# Side-chain substitutions in a minibinder against an Enterococcus cupin

Our target was a cupin from Enterococcus, with this sequence: MLQKYIEILTRDEVIFRKKPDGTEVNYFLFPEFEIHINSLPGKTVQGWHKHHEIEEVLLVQSGKVKIEELENQQIISRICAEGELIRMHKSLHRISNPDTLSASFTVFRFVPQGQNQQECIKNDKEEFSDAAVQRLLKINDSL

The minibinder started as: DPELEESEQDLLDIDAMAEAGIDTPEAKAKLRKVMFKTYRKLMRRLKKVIEKKAASDPFDDADLQRYNTIRVYLKNLRHLMAKYLGI

Here is the predicted structure of the unmutated complex.
């Protein structure tokens, strides 16, 4: 019941942190998933890491992001730009800004359900016509 | 947590006031005053936990639970404000 209403978070209601390397992060923290908005200063290089249980998906909002992954004793490197999405999987990777201009990206963090959810995603929506909504409003008015 | 228990009771009191009727301008004005007082309290408490969390790494579990509880109370209060006051 309490969870069904629309929730809007304002800038005053998010957690902000400026890291020592100058990276700025706005954290949208929910128990079920997290969204982080990163602003990465020019030439900043983050550390190498990997995840064991969570998924991280990045969407580049502005600027360029360099992604490096270690695979079979090789470093494979790619540059992604605005509008491009990166799914990390369980890679050993690091993220950097190769330019002098700041870059921004959104990180989606969640624990995957471990199996294909496409049937639920495809079929979960219930649509209501304008007429159906008007009938719901009139029922409340008659009571 | 005494502060969170108070906030929960404030929301229950607001819901009871609204259910008792807000047909008069005086009743609606009283409800509005209580809602804004509660809102200011919740925002003050939220700011405290946000400032505390910014200082810790990793985030403390109790502080995360407190943050989430206040966030839900604010969501519910905003819903009640929209429903009964149109704001």
């Amino acid at each position: 019941m309490l969870q069904k209403y629309i929730e809007i978070l304002t800038r005053d209601e998010v957690i902000f942190r400026k890291k020592p390397d100058g990276t700025e992060v706005n954290y949208f923290l929910f128990p079920e998933f997290e969204i982080h908005i990163n602003s990465l200063p020019g030439k900043t290089v983050q550390g190498w890491h990997k995840h064991h249980e969570i998924e991280e998906v990045l969407l580049v909002q502005s600027g360029k992001v360099k992604i490096e992954e270690l695979e079979n004793q090789q470093i494979i490197s790619r540059i992604c730009a605005e509008g491009e999405l990166i799914r990390m999987h369980k890679s050993l990777h690091r993220i950097s800004n190769p330019d002098t201009l700041s870059a921004s990206f959104t990180v989606f963090r969640f624990v995957p359900q471990g199996q294909n959810q496409q049937e639920c995603i495809k079929n979960d929506k219930e649509e209501f016509s304008d007429a159906a909504v008007q009938r719901l409003l009139k029922i409340n008015d008659s009571l | 947590d005494p502060e969170l228990e108070e906030s929960e009771q404030d929301l229950l009191d607001i819901d009871a006031m609204a259910e008792a009727g807000i047909d008069t301008p005086e009743a609606k004005a009283k409800l509005r005053k209580v809602m804004f007082k509660t809102y200011r309290k919740l925002m003050r408490r939220l700011k405290k936990v946000i400032e505390k969390k910014a200082a810790s790494d990793p985030f403390d579990d109790a502080d995360l639970q407190r943050y989430n509880t206040i966030r839900v109370y604010l969501k519910n209060l905003r819903h009640l404000m929209a429903k009964y006051l149109g704001i």

Every structure and every shift in binding here came from computation, not from measurement.

## Trial 1: F59V and R78A

The first variant, F59V with R78A, had lower predicted affinity than its parent, the starting design. Binder loop residue F59 had nestled among target I15, R17, Y27 and L29, while R78, on helix 3, had formed a salt bridge with target E13. The variant could not be placed reliably, so we could only suspect the loss of the ring, the charge or both. The parent stayed.

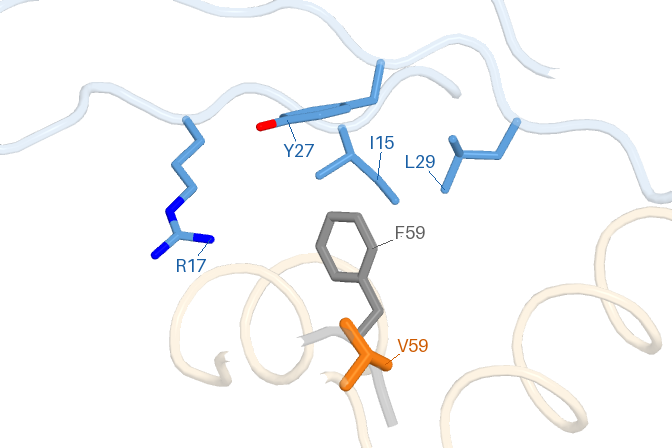
F59V beside target I15, R17, Y27 and L29, with the old side chain gray, the new one orange and target residues blue. In every panel, a dashed line is a polar contact in that particular model; some don't hold up in repeat predictions, and the text doesn't count them.

## Trial 2: K75L and R78W

Against the parent, K75L with R78W likely lost on binding and was dropped. On helix 3, K75 had rested against target E7, and R78 had paired with target E13. Hydrophobic replacements plausibly suited those acidic neighbours less well, though no dependable model emerged to show it.

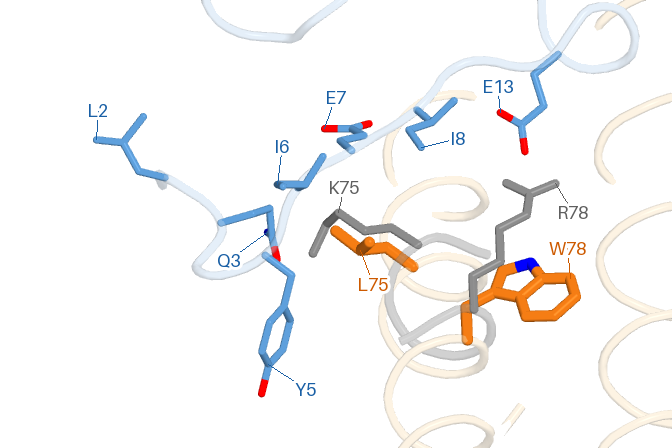
K75L and R78W near target residues including Y5, E7 and E13.

## Trial 3: K53L and N68Y

K53L with N68Y conferred greatly improved predicted binding and became the parent. On helix 2, where lysine had lacked a steady partner, L53 leaned on target I15 and hydrogen-bonded through its backbone to target R17. On helix 3, N68 had reached only target P31; tyrosine covered L29, F30 and P31 and bonded to the F30 backbone. Binder R71 also gained a hydrogen bond to the backbone of target L29. Both substitutions probably buried more hydrophobic surface, but we could not divide the credit.

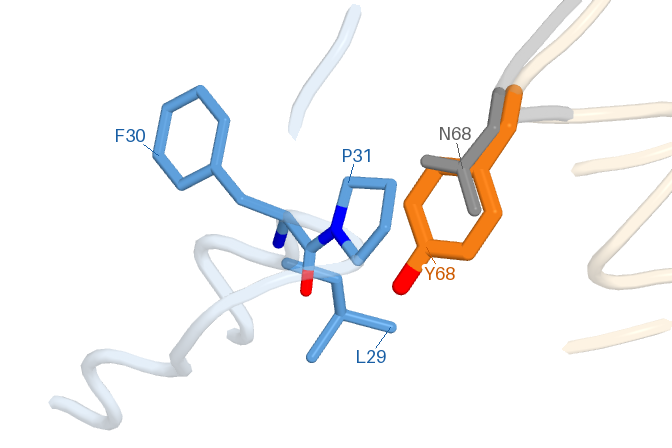
N68Y with target L29, F30 and P31.

## Trial 4: L64G, Y68H and R78L

The variant carrying L64G, Y68H and R78L was predicted to be strongly affinity-lowering and was discarded. No trustworthy complex emerged, but consider what helix 3 gave up: the tyrosine over target L29 through P31, and the arginine paired with target E13. Binder L64 had only grazed target L29, although glycine there might have loosened the helix.

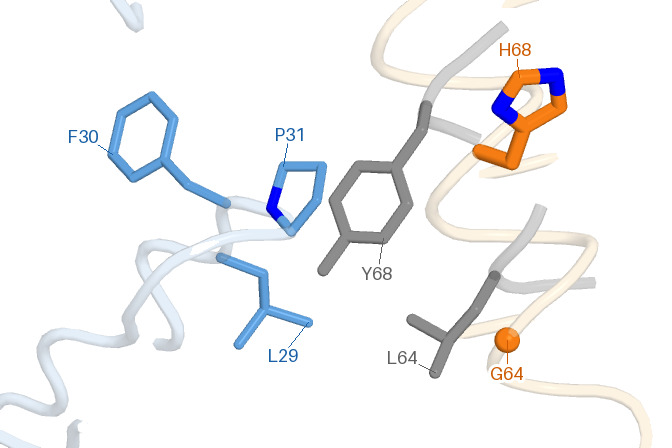
Y68H and L64G, laid onto the parent's pose, with target L29, F30 and P31.

## Trial 5: Y67K and R71I

In the modelled complex, Y67K with R71I was a sharply affinity-reducing change, so the parent stood. Both residues sat on helix 3. Y67 had touched target I15 and hydrogen-bonded to the E13 backbone. R71 had formed a salt bridge with target E7, lain against L9 and F30, and bonded to the L29 backbone. The variant's placement was uncertain, but its side chains seemed ill equipped to reproduce that mix of polar and nonpolar contacts.

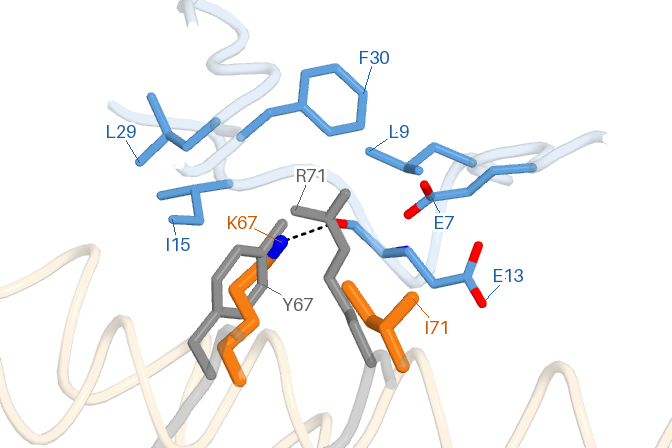
R71I and Y67K with target E7, L9, E13, I15, L29 and F30.

## Trial 6: A54E and R71Y

A54E with R71Y likely lost to the parent on binding and was set aside. Y71 still met target L9 and F30, but offered E7 a hydrogen bond in place of a salt bridge and let go of the L29 backbone. On helix 2, position 54 traded its backbone bond to target R17 for packing and a hydrogen bond at target F16. Either exchange might have been the costly one.

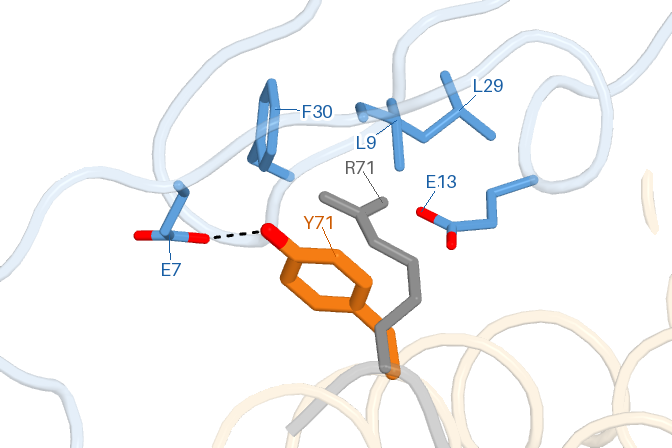
R71Y with target E7, L9, E13, L29 and F30.

## Trial 7: L53F, F59L and N76L

Judged against the parent, L53F, F59L and N76L conferred greatly diminished predicted binding, and none was kept. L59 made no lasting contact where phenylalanine had met target I15, R17, Y27 and L29. F53 still touched target I15 but lost its backbone bond to R17, while position 76, on helix 3, remained unengaged. The vacated aromatic site was a reasonable suspect, though never tested alone.

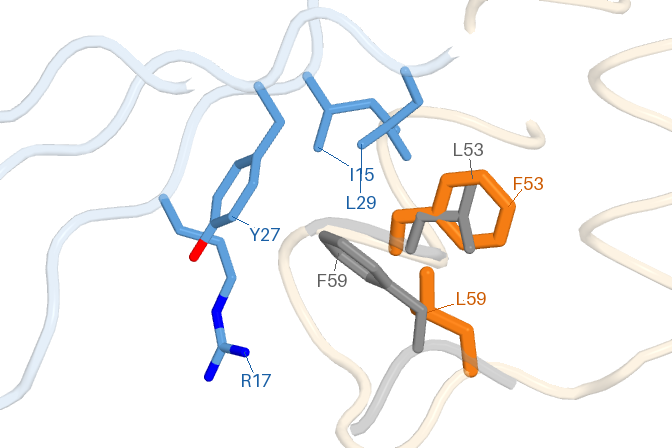
F59L and L53F with target I15, R17, Y27 and L29.

## Trial 8: Y68V and N76S

Y68V with N76S was computed to be affinity-lowering, leaving the parent in place. Valine apparently lacked the reach to cover target L29, F30 and P31, and position 76 had no steady partner before or after. The losses also ran along helix 3: binder R71, K75 and H79 came away from target F30, E7 and Y5, respectively.

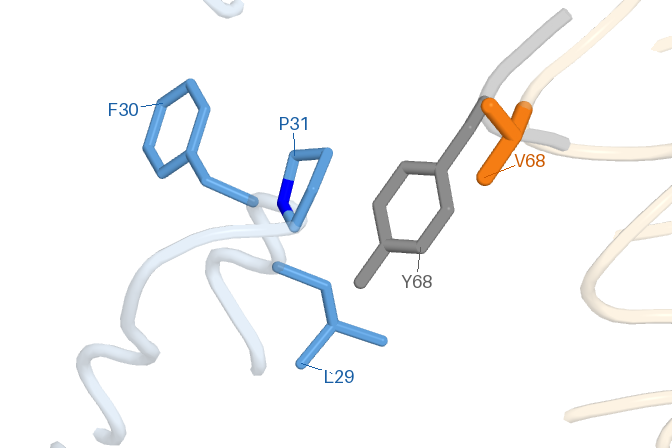
Y68V with target L29, F30 and P31.

## Trial 9: S56A and L80F

For the modelled complex, S56A with L80F was an affinity-neutral change, and the parent remained. Loop position 56 bonded to target R17 through its backbone, which alanine could supply as well as serine. Position 80, on helix 3, held no steady contact with either side chain.

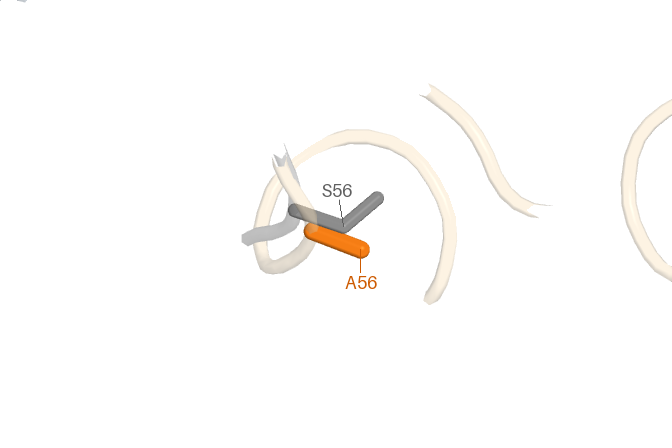
S56A, with no target residue close enough to be drawn.

## Trial 10: I50L and K75Y

Against the parent, I50L with K75Y likely tied on binding and was not adopted. On helix 2, L50 kept isoleucine's contacts with target E13 and I15. Y75 retained target E7, reached Q3 and bonded to the Y5 backbone. Elsewhere, binder L74 met target E13, while binder Y68 slipped off target P31. So a richer set of contacts did not guarantee better predicted binding.

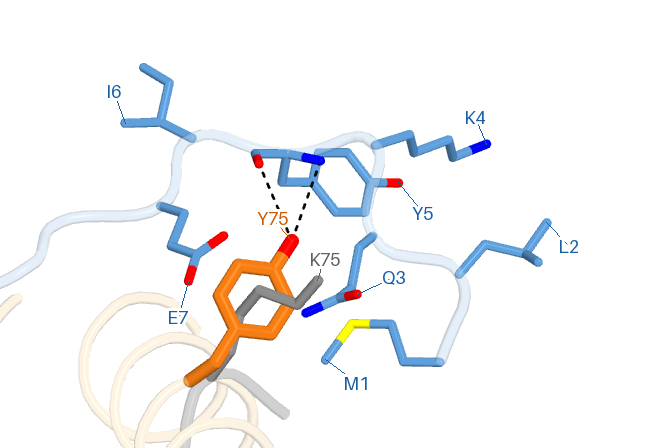
K75Y beside target residues M1 through E7.

## Trial 11: S56Y, R71W and H79I

S56Y, R71W and H79I together conferred diminished predicted binding, so the parent continued. W71 lay against target E7, L9 and E13 and hydrogen-bonded to E13, but gave up arginine's salt bridge and its hold on target L29 and F30. Farther along helix 3, I79 lost histidine's contact with target Y5. Y56 preserved the backbone bond to target R17, making the other two substitutions likelier causes.

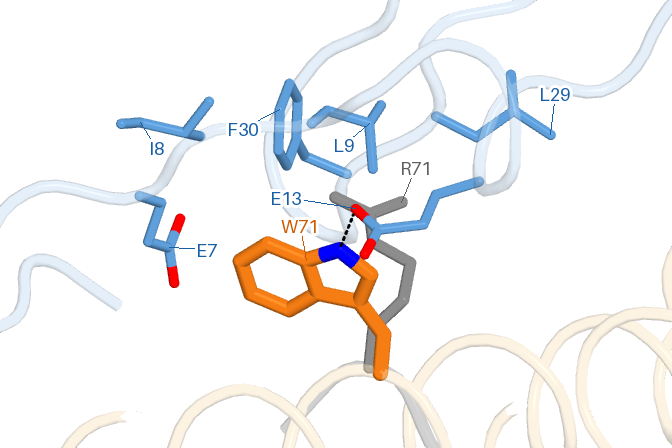
R71W with target E7, I8, L9, E13, L29 and F30.

## Trial 12: K75T and H79Y

The K75T and H79Y variant was predicted to be affinity-enhancing and became the parent. Where lysine had touched only target E7, threonine met Q3, Y5 and E7. Y79 kept a ring against target Y5, and binder V72 and N76 gained contacts with target M1 and Y5, respectively. Perhaps the shorter side chain let the target's N-terminal segment settle closer, although the two substitutions were not separated here.

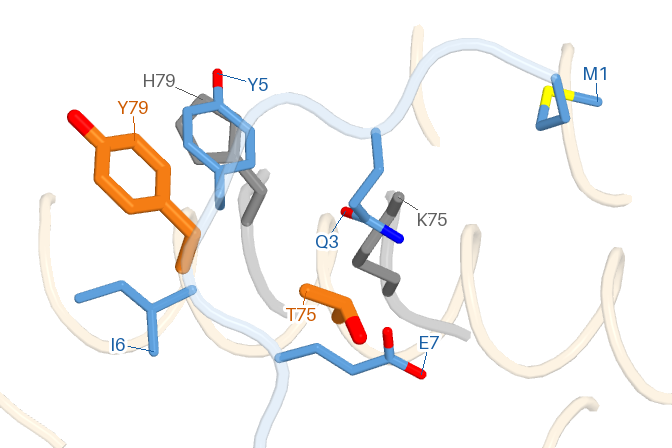
K75T and H79Y with target M1, Q3, Y5, I6 and E7.

## Trial 13: M43K and V72F

In the modelled complex, M43K with V72F was an affinity-enhancing change, and both were carried forward. M43, on helix 2, had no stable contact in this parent, whereas lysine formed salt bridges with target D12 and E13. On helix 3, F72 kept target M1 and added Q3, both by packing and through its own backbone. Charge pairing and the larger surface could each have helped.

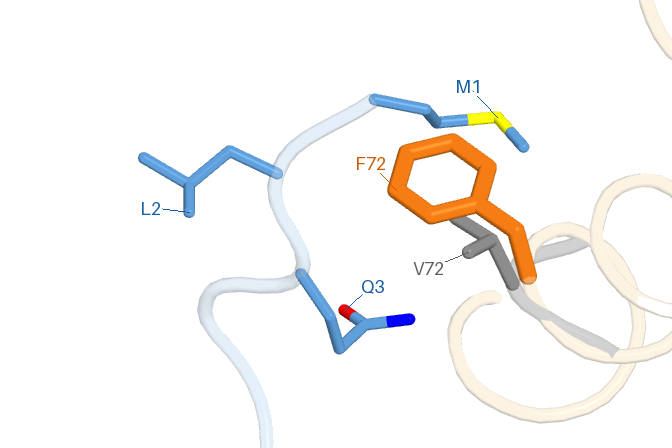
V72F with target M1, L2 and Q3.

## Trial 14: D15I, Y68F and Y79H

D15I, Y68F and Y79H likely won on binding, giving us a new parent. F68 covered target L29 through P31 just as tyrosine had, whose hydrogen bond was already absent in the parent, and H79 stayed on target Y5. The binder's new I15, on helix 1, only brushed target M1 and L2.

Around them, contacts shifted. Binder L11 met target L2, binder F72 traded target M1 and its bond to Q3 for L2 and K4, and binder T75 left target Q3. Better burial of target L2 was one possible reason, but the contacts did not settle it.

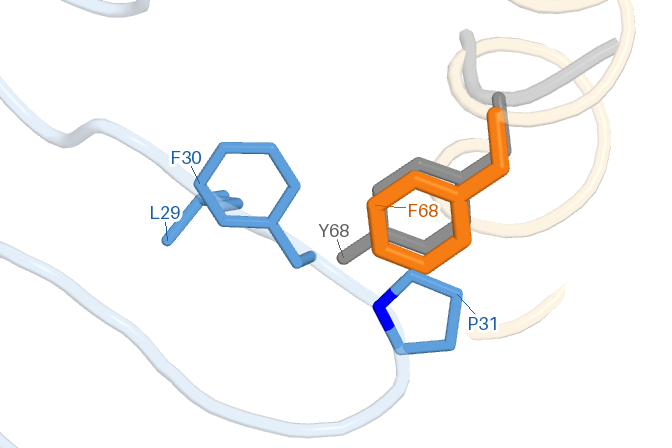
Y68F with target L29, F30 and P31.

## Trial 15: T75N and N76V

Judged against the parent, T75N with N76V conferred weaker predicted binding and was dropped. By now the once idle N76 rested on target L2 and Y5 and hydrogen-bonded to the Q3 backbone. Valine, with no polar side-chain group, kept none of this. N75 held target E7 but lost Y5, so both substitutions may have loosened the same region.

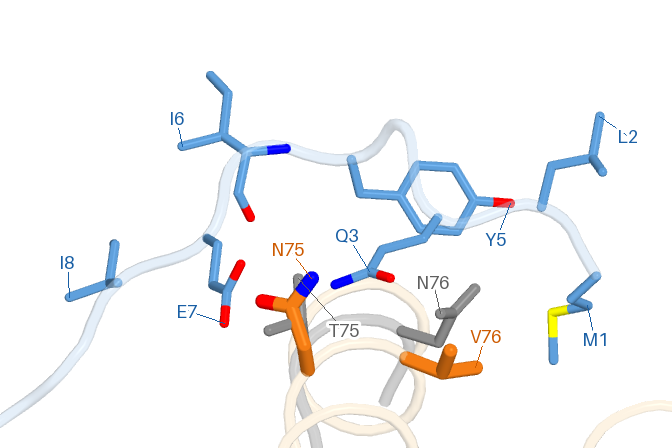
T75N and N76V with target residues including L2, Q3, Y5 and E7.

## Trial 16: S56P and N76S

S56P with N76S came out as affinity-lowering in the prediction, and the parent stayed. Proline, which has no backbone NH and restricts a loop's shape, lost the hydrogen bond to target R17. S76 merely skimmed target Q3 and Y5, apparently too short to stand in for asparagine. Either loss could have mattered.

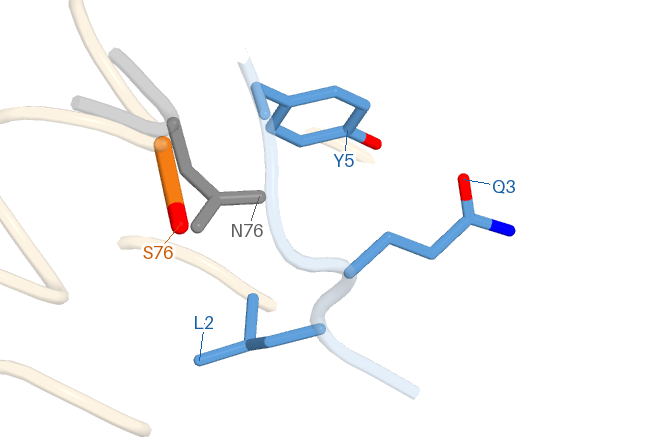
N76S with target L2, Q3 and Y5.

## Trial 17: I50M and S56Y

I50M with S56Y was an affinity-neutral change in the modelled complex and was not kept. M50 spread beyond target E13 and I15 to D12 and V14, without evident benefit. Y56 again maintained the backbone bond to target R17, suggesting that the main chain did the work there.

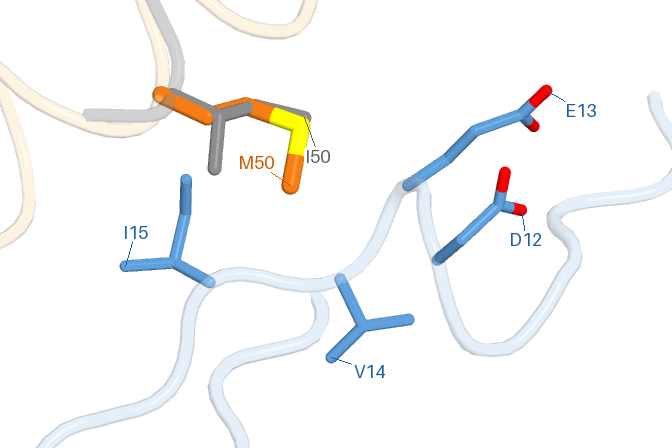
I50M with target D12, E13, V14 and I15.

## Trial 18: I15Y, F68I and R71V

Against the parent, I15Y, F68I and R71V likely lost on binding and were set aside. Binder Y15 lay against target M1 and L2 and hydrogen-bonded to Y5 and the M1 backbone, while binder E8 also reached target L2. But I68 retained only target P31, and V71 only target L9. The losses on helix 3 presumably outweighed any gain on helix 1.

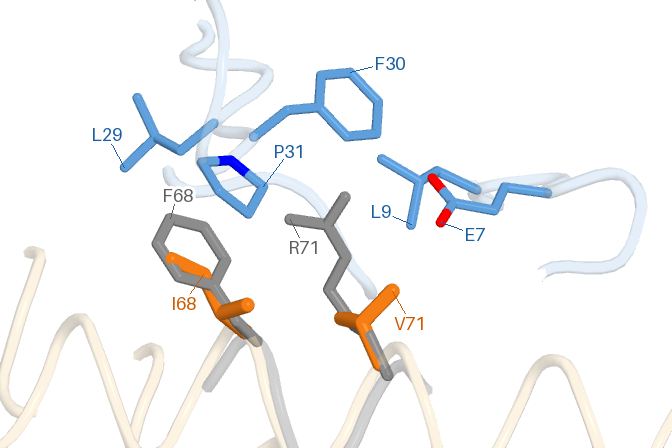
R71V and F68I with target E7, L9, L29, F30 and P31.

## What this target wanted from a binder

The best design came from trial 14. It carried D15I, M43K, K53L, N68F, V72F and K75T, had a confidently modelled interface, and was predicted to bind far better than the start.

Its sequence was: DPELEESEQDLLDIIAMAEAGIDTPEAKAKLRKVMFKTYRKLKRRLKKVIEKLAASDPFDDADLQRYFTIRFYLTNLRHLMAKYLGI

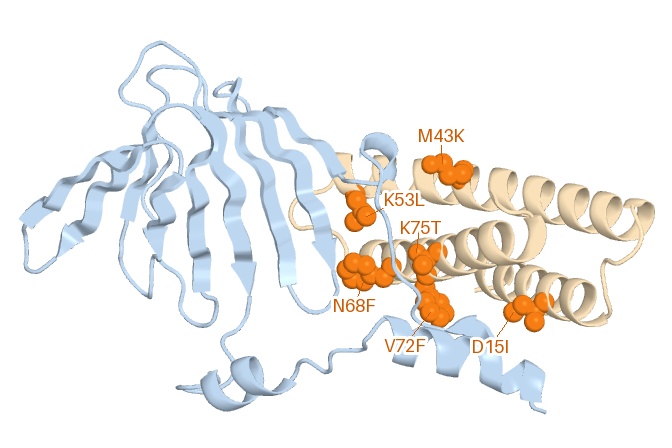
The whole final complex, with the target pale blue, the binder pale orange and side chains that differ from the start as orange spheres.

So what did the predictions favor? Since substitutions always came in groups, each preference was an inference. The target's hydrophobic surface suited aromatic rings at binder positions 59 and 68, with L53, Y67 and an aliphatic residue or methionine at 50 covering target I15. Its acidic residues suited positive partners: binder R71 for target E7, K43 for target D12 and E13, and R78 for target E13. Its N-terminal segment suited a binder with phenylalanine at 72, compact threonine at 75, hydrogen-bonding asparagine at 76, and histidine or tyrosine at 79. Binder position 56 accepted small or large side chains while its backbone bond survived.

The things to avoid, by these predictions, were smaller aliphatic residues at 59 or 68, proline at 56, valine or serine at 76 once that position was engaged, and removal of the arginines at 71 and 78, which accompanied weaker computed binding every time it was tried.